# Minibinder substitutions against a bacterial toxin

The target was a bacterial toxin with this sequence: MYRLSVEASTDLDSILDYSFINFGANVMIKYYKSLEKCFDILDDNPDLGIEVEHIRPDYLCLQHRSHLIFYKKIKVGILIVRLLHANMDVSRHFN

The starting minibinder was: MTLKERMIRKARDKRSEARRTGASREERSRTRRELLDEFAAYGVPAFASPQDYLAVFKAIIAI

All structures and binding changes here were predicted by a model, not measured in the lab.

## Helices 2 and 3 around target Tyr32 and Lys33

Changing the binder's isoleucine 61 to methionine weakened the modelled interaction. Ile61, in helix 3, rested against target Tyr32, while methionine reached both Tyr32 and Leu16. The added contact did not explain the loss, though a more flexible side chain may have cost more to hold in place. The starting design remained the parent, the best design so far and the basis for the next mutant.

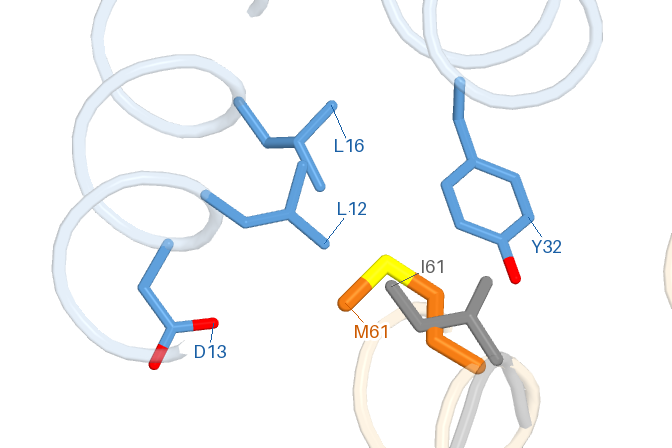
Binder isoleucine 61 (gray) to methionine (orange), with target Leu12, Asp13, Leu16 and Tyr32 in blue. The close-ups each come from a single predicted structure, whose polar contacts are dashed; the description keeps to bonds found in a majority of the models.

Leucine 36 to aspartate, in helix 2, left predicted binding about the same and was not kept. Leucine only grazed target Lys33 and aspartate made no lasting contact, so there was probably little to lose in this parent. Elsewhere, binder Lys58 gained contact with target Leu16.

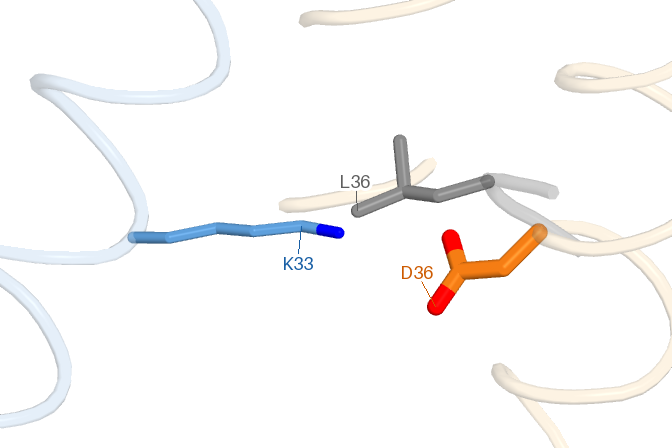
Leucine 36 to aspartate, beside target Lys33.

Phenylalanine 57 to isoleucine made the design less likely to bind, by the model. The helix 3 ring had lain against target Leu16, Met28, Ile29 and Tyr32, and the mutant could not be placed reliably. A smaller, branched side chain presumably could not cover that broad hydrophobic patch.

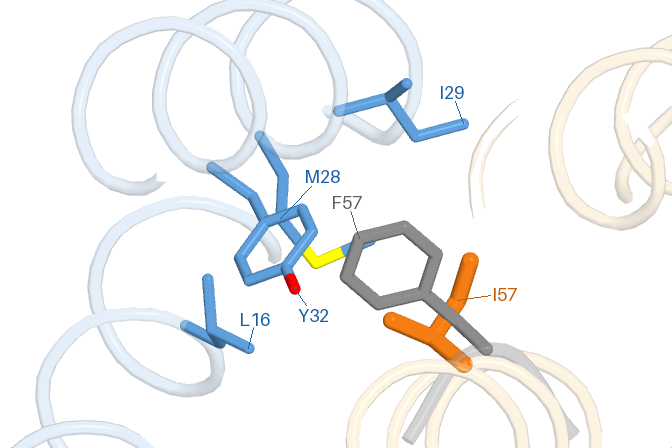
Phenylalanine 57 to isoleucine, with target Leu16, Met28, Ile29 and Tyr32.

Arginine 33 to histidine strengthened the modelled interaction. From helix 2, arginine had formed a salt bridge with target Glu36 but sat near the positive charge of target Lys33. Histidine hydrogen-bonded to Glu36 and, being mostly neutral, probably eased the repulsion. This mutant became the parent.

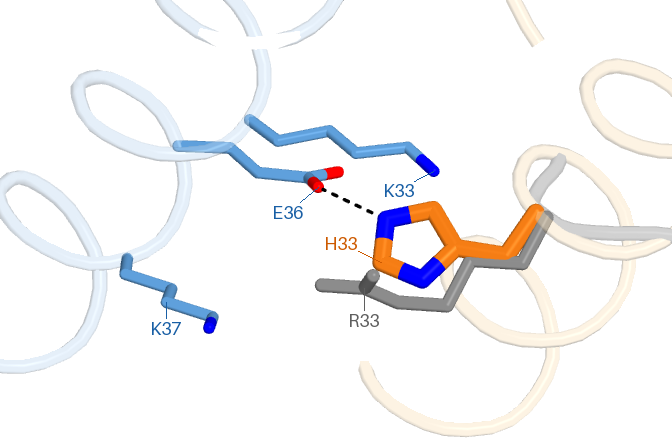
Arginine 33 to histidine, with target Lys33, Glu36 and Lys37.

## Helix 3 along target Asp13, Asp17 and Phe20

Combining proline 50 to isoleucine, leucine 54 to isoleucine and lysine 58 to leucine made predicted binding much weaker. In the parent, Pro50 touched target Phe20, Leu54 met target Asp17, Phe20 and Met28, and Lys58 lay against target Asp13 while pairing with Asp17. The model found no dependable placement for the mutant, and no single substitution could be blamed.

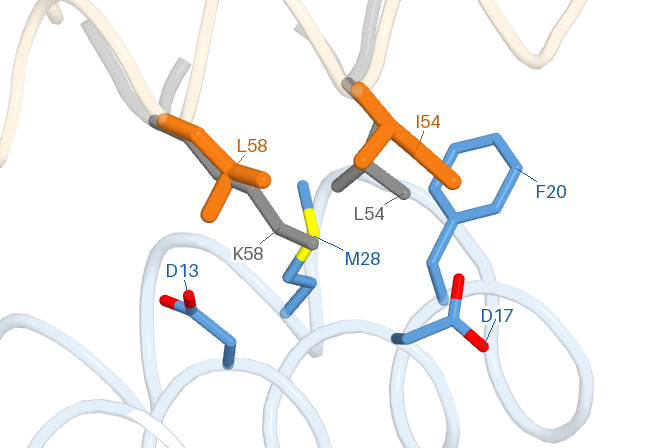
Leucine 54 to isoleucine and lysine 58 to leucine, with target Asp13, Asp17, Phe20 and Met28.

With leucine 54 to lysine, the modelled interaction was essentially unchanged. Of leucine's partners, lysine retained only target Phe20, and binder Lys58 lost touch with target Asp13. Helix 2 gained contacts with target Lys33 and Glu36, which may have compensated. The parent kept leucine.

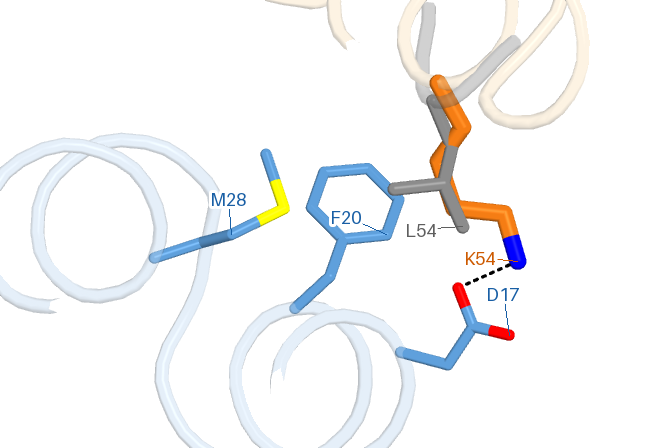
Leucine 54 to lysine, with target Asp17, Phe20 and Met28.

Lysine 58 to tyrosine made the design more likely to bind, by the model. The salt bridge to target Asp17 gave way to hydrogen bonds with Asp17 and the backbone of target Asp13, while the ring lay against both residues and target Leu16. That mix of packing and polar bonding apparently outweighed the charge pair. Binder Ser29 also gained a hydrogen bond to target Glu36, and binder His33 and Leu36 settled against target Lys33. Tyr58 was carried forward.

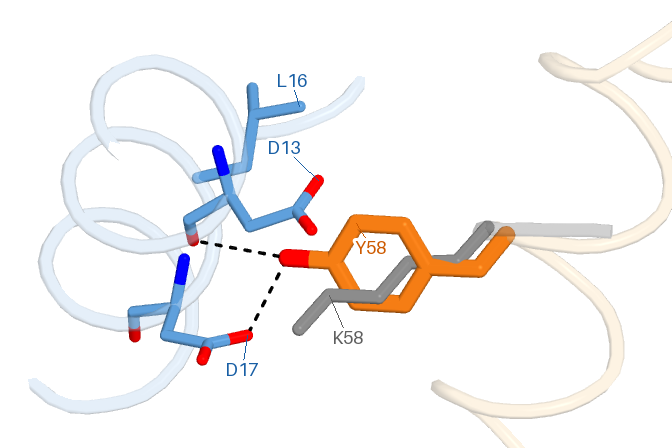
Lysine 58 to tyrosine, with target Asp13, Leu16 and Asp17.

Leucine 54 to histidine greatly weakened the modelled interaction. Histidine preserved the contacts with target Phe20 and Met28 and added a hydrogen bond to target Asp17, but binder Val44 lost target Phe20 and binder Tyr58 lost target Leu16. Since lysine had been tolerated, albeit in an earlier parent, a rigid ring disturbing its neighbours seemed a likelier cause than polarity alone.

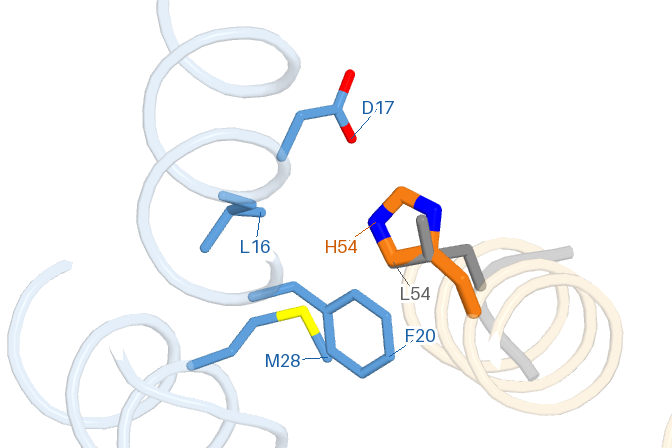
Leucine 54 to histidine, with target Leu16, Asp17, Phe20 and Met28.

## Helix 2 and the target's charged surface

Leucine 36 to glutamine left the design far less likely to bind, by the model. In this parent, Leu36 leaned on both target Tyr32 and Lys33, and the mutant had no reliable bound arrangement. Aspartate had been harmless when leucine hardly reached the target, so the position may have grown more important as the interface changed.

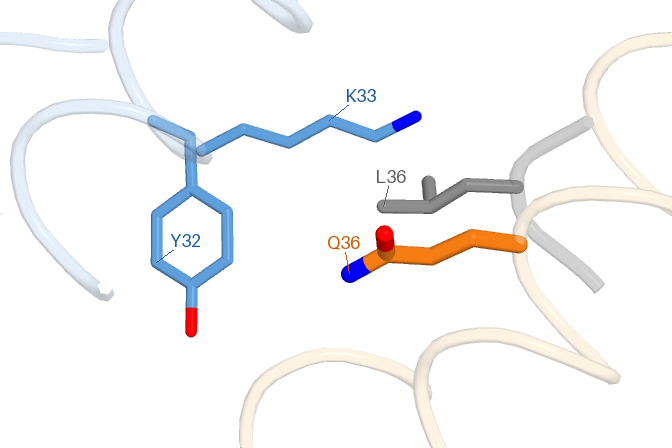
Leucine 36 to glutamine, with target Tyr32 and Lys33.

Together, arginine 25 to glycine, phenylalanine 39 to leucine and alanine 48 to proline made predicted binding stronger. Arg25 had touched target Tyr2 and formed salt bridges with target Asp40 and Asp43, whereas glycine merely brushed target Met1. Leu39 gave up phenylalanine's contact with target Ile29, and loop position 48 had no consistent target partner before or after. These lost contacts did not explain the gain, and no substitution could be credited alone. All three entered the parent.

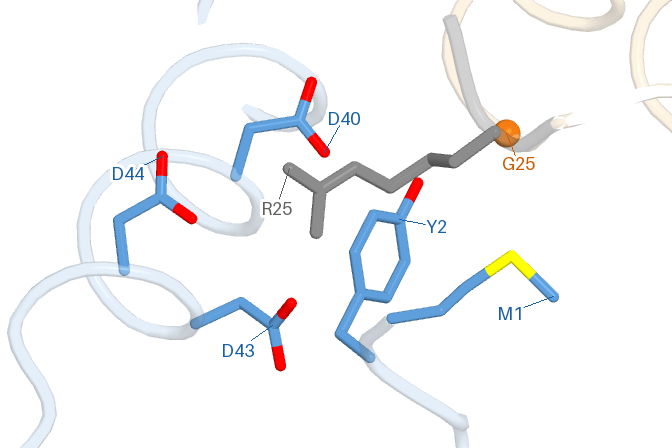
Arginine 25 to glycine, with target Met1, Tyr2, Asp40, Asp43 and Asp44.

Aspartate 37 to valine made the modelled interaction much weaker. Aspartate had formed a salt bridge with target Lys33. Valine found no stable partner, and binder Leu36 also lost that lysine, suggesting that the charge pair helped seat this stretch of helix 2.

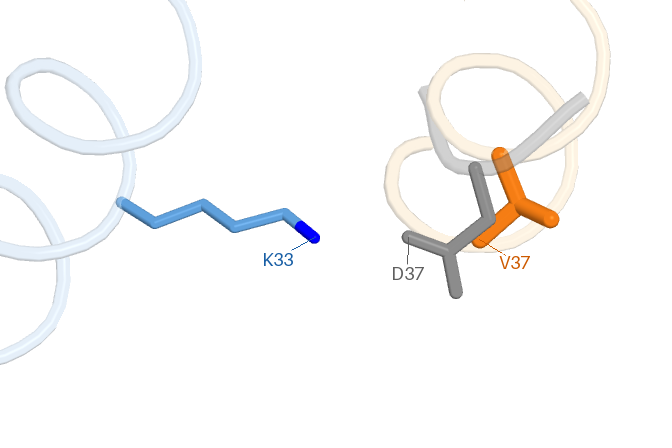
Aspartate 37 to valine, beside target Lys33.

## The target's hydrophobic patch and N-terminus

Tyrosine 53 to phenylalanine, in helix 3, left the design about as likely to bind, by the model. Both rings met target Phe20 and Ala25, and phenylalanine also reached target Ile29. The hydroxyl appeared dispensable, but the parent retained tyrosine.

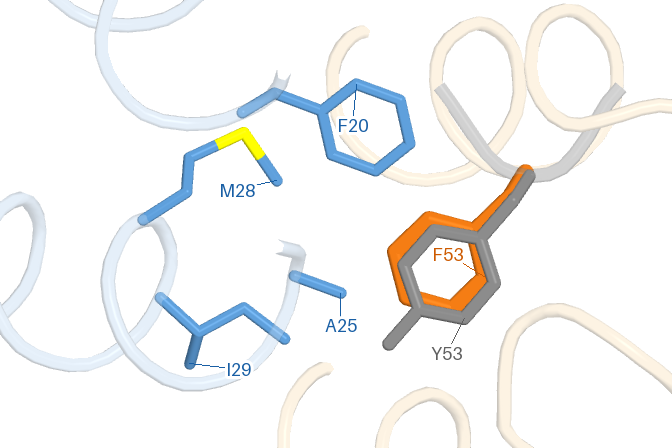
Tyrosine 53 to phenylalanine, with target Phe20, Ala25, Met28 and Ile29.

Phenylalanine 57 to serine sharply weakened predicted binding. Serine lost target Leu16, Ile29 and Tyr32 and only skimmed Met28. Binder Leu36, Leu54 and Tyr58 lost contacts too, and new ones elsewhere did not make up the difference. As with isoleucine, the patch seemed to need a larger hydrophobic surface.

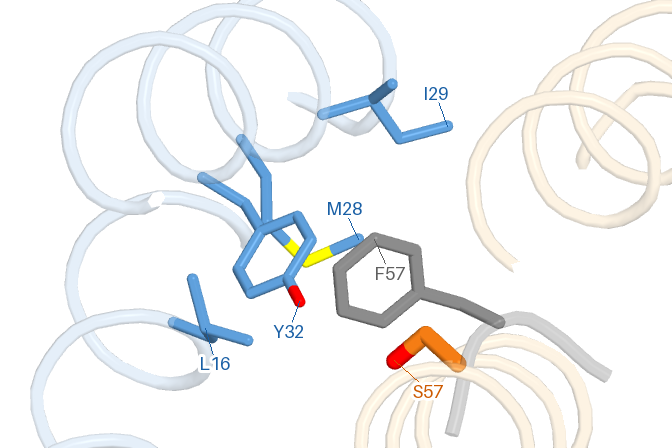
Phenylalanine 57 to serine, with target Leu16, Met28, Ile29 and Tyr32.

Glycine 25 to phenylalanine made no appreciable difference to the modelled interaction. Where glycine had scarcely reached target Met1, the ring spread over target Met1, Tyr2, Glu36 and Asp40. Covering a terminal loop and acidic side chains was perhaps worth little, and the parent kept glycine.

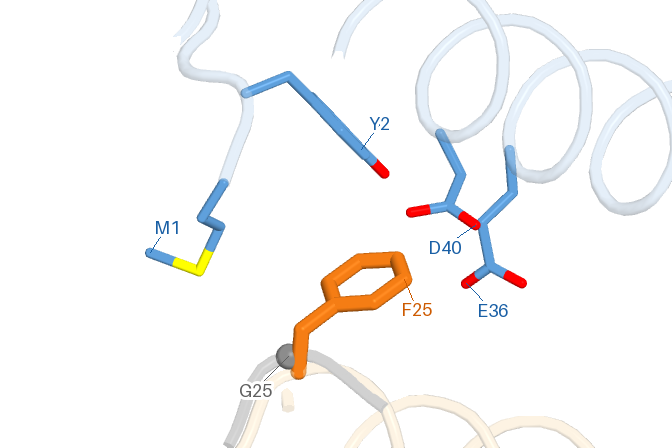
Glycine 25 to phenylalanine, with target Met1, Tyr2, Glu36 and Asp40.

A mutant combining tyrosine 53 to methionine, leucine 54 to histidine and phenylalanine 57 to isoleucine was far less likely to bind, by the model. The original side chains had covered the hydrophobic patch, including target Phe20, Met28 and Tyr32, and without them the binder's placement was uncertain. His54 and Ile57 had each been harmful alone, so methionine's effect could not be judged.

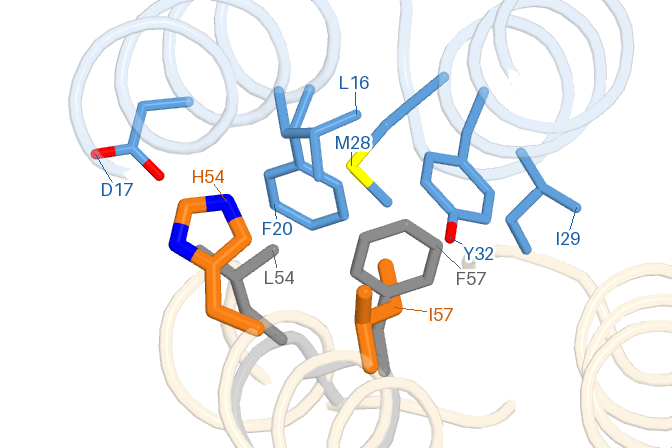
Phenylalanine 57 to isoleucine and leucine 54 to histidine, with target Leu16, Asp17, Phe20, Met28, Ile29 and Tyr32.

With tyrosine 53 to isoleucine, the modelled interaction became much weaker. Isoleucine still touched target Phe20 and Ala25, while binder Tyr58 lost its packing against target Asp13 and binder Leu39 gained target Ile29. Those shifts hardly explained so large a drop, though the tolerance for phenylalanine suggested that a flat aromatic ring mattered.

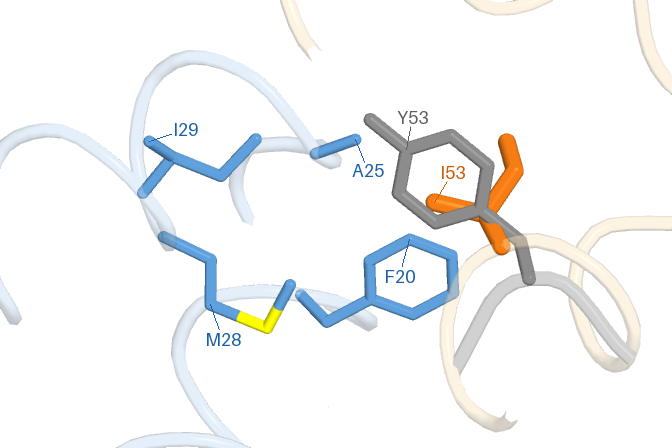
Tyrosine 53 to isoleucine, with target Phe20, Ala25, Met28 and Ile29.

## The whole interface

The best design carried Gly25, His33, Leu39, Pro48 and Tyr58. Its modelled interaction was much stronger than the starting design's, and its interface was predicted with confidence.

Its sequence was: MTLKERMIRKARDKRSEARRTGASGEERSRTRHELLDELAAYGVPAFPSPQDYLAVFYAIIAI

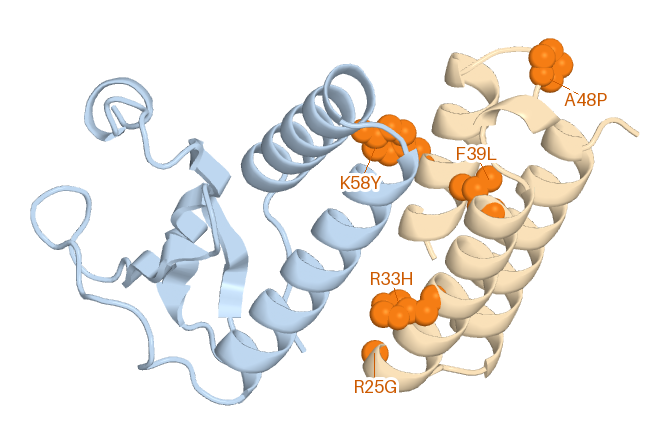
The final complex, with the target pale blue, the binder pale orange and side chains that differ from the start as orange spheres.

On binder helix 3, the predictions favored Phe57 over target Leu16, Met28, Ile29 and Tyr32, tyrosine or phenylalanine at position 53 against target Phe20 and Ala25, and Tyr58 for both packing and hydrogen bonding at target Asp13 and Asp17. Position 54 accepted leucine or, in an earlier parent, lysine, and isoleucine outperformed methionine at 61.

On helix 2, they favored side chains that complemented target Lys33 and Glu36: a mostly neutral hydrogen-bonding residue at binder position 33, an acid at 37, and leucine at 36 once it lay against the target. Position 25 accepted both glycine and phenylalanine.

The predictions argued against removing the rings at binder positions 53 and 57, placing histidine at 54, or putting a positive charge beside target Lys33. Extra contacts alone were a poor guide to stronger predicted binding.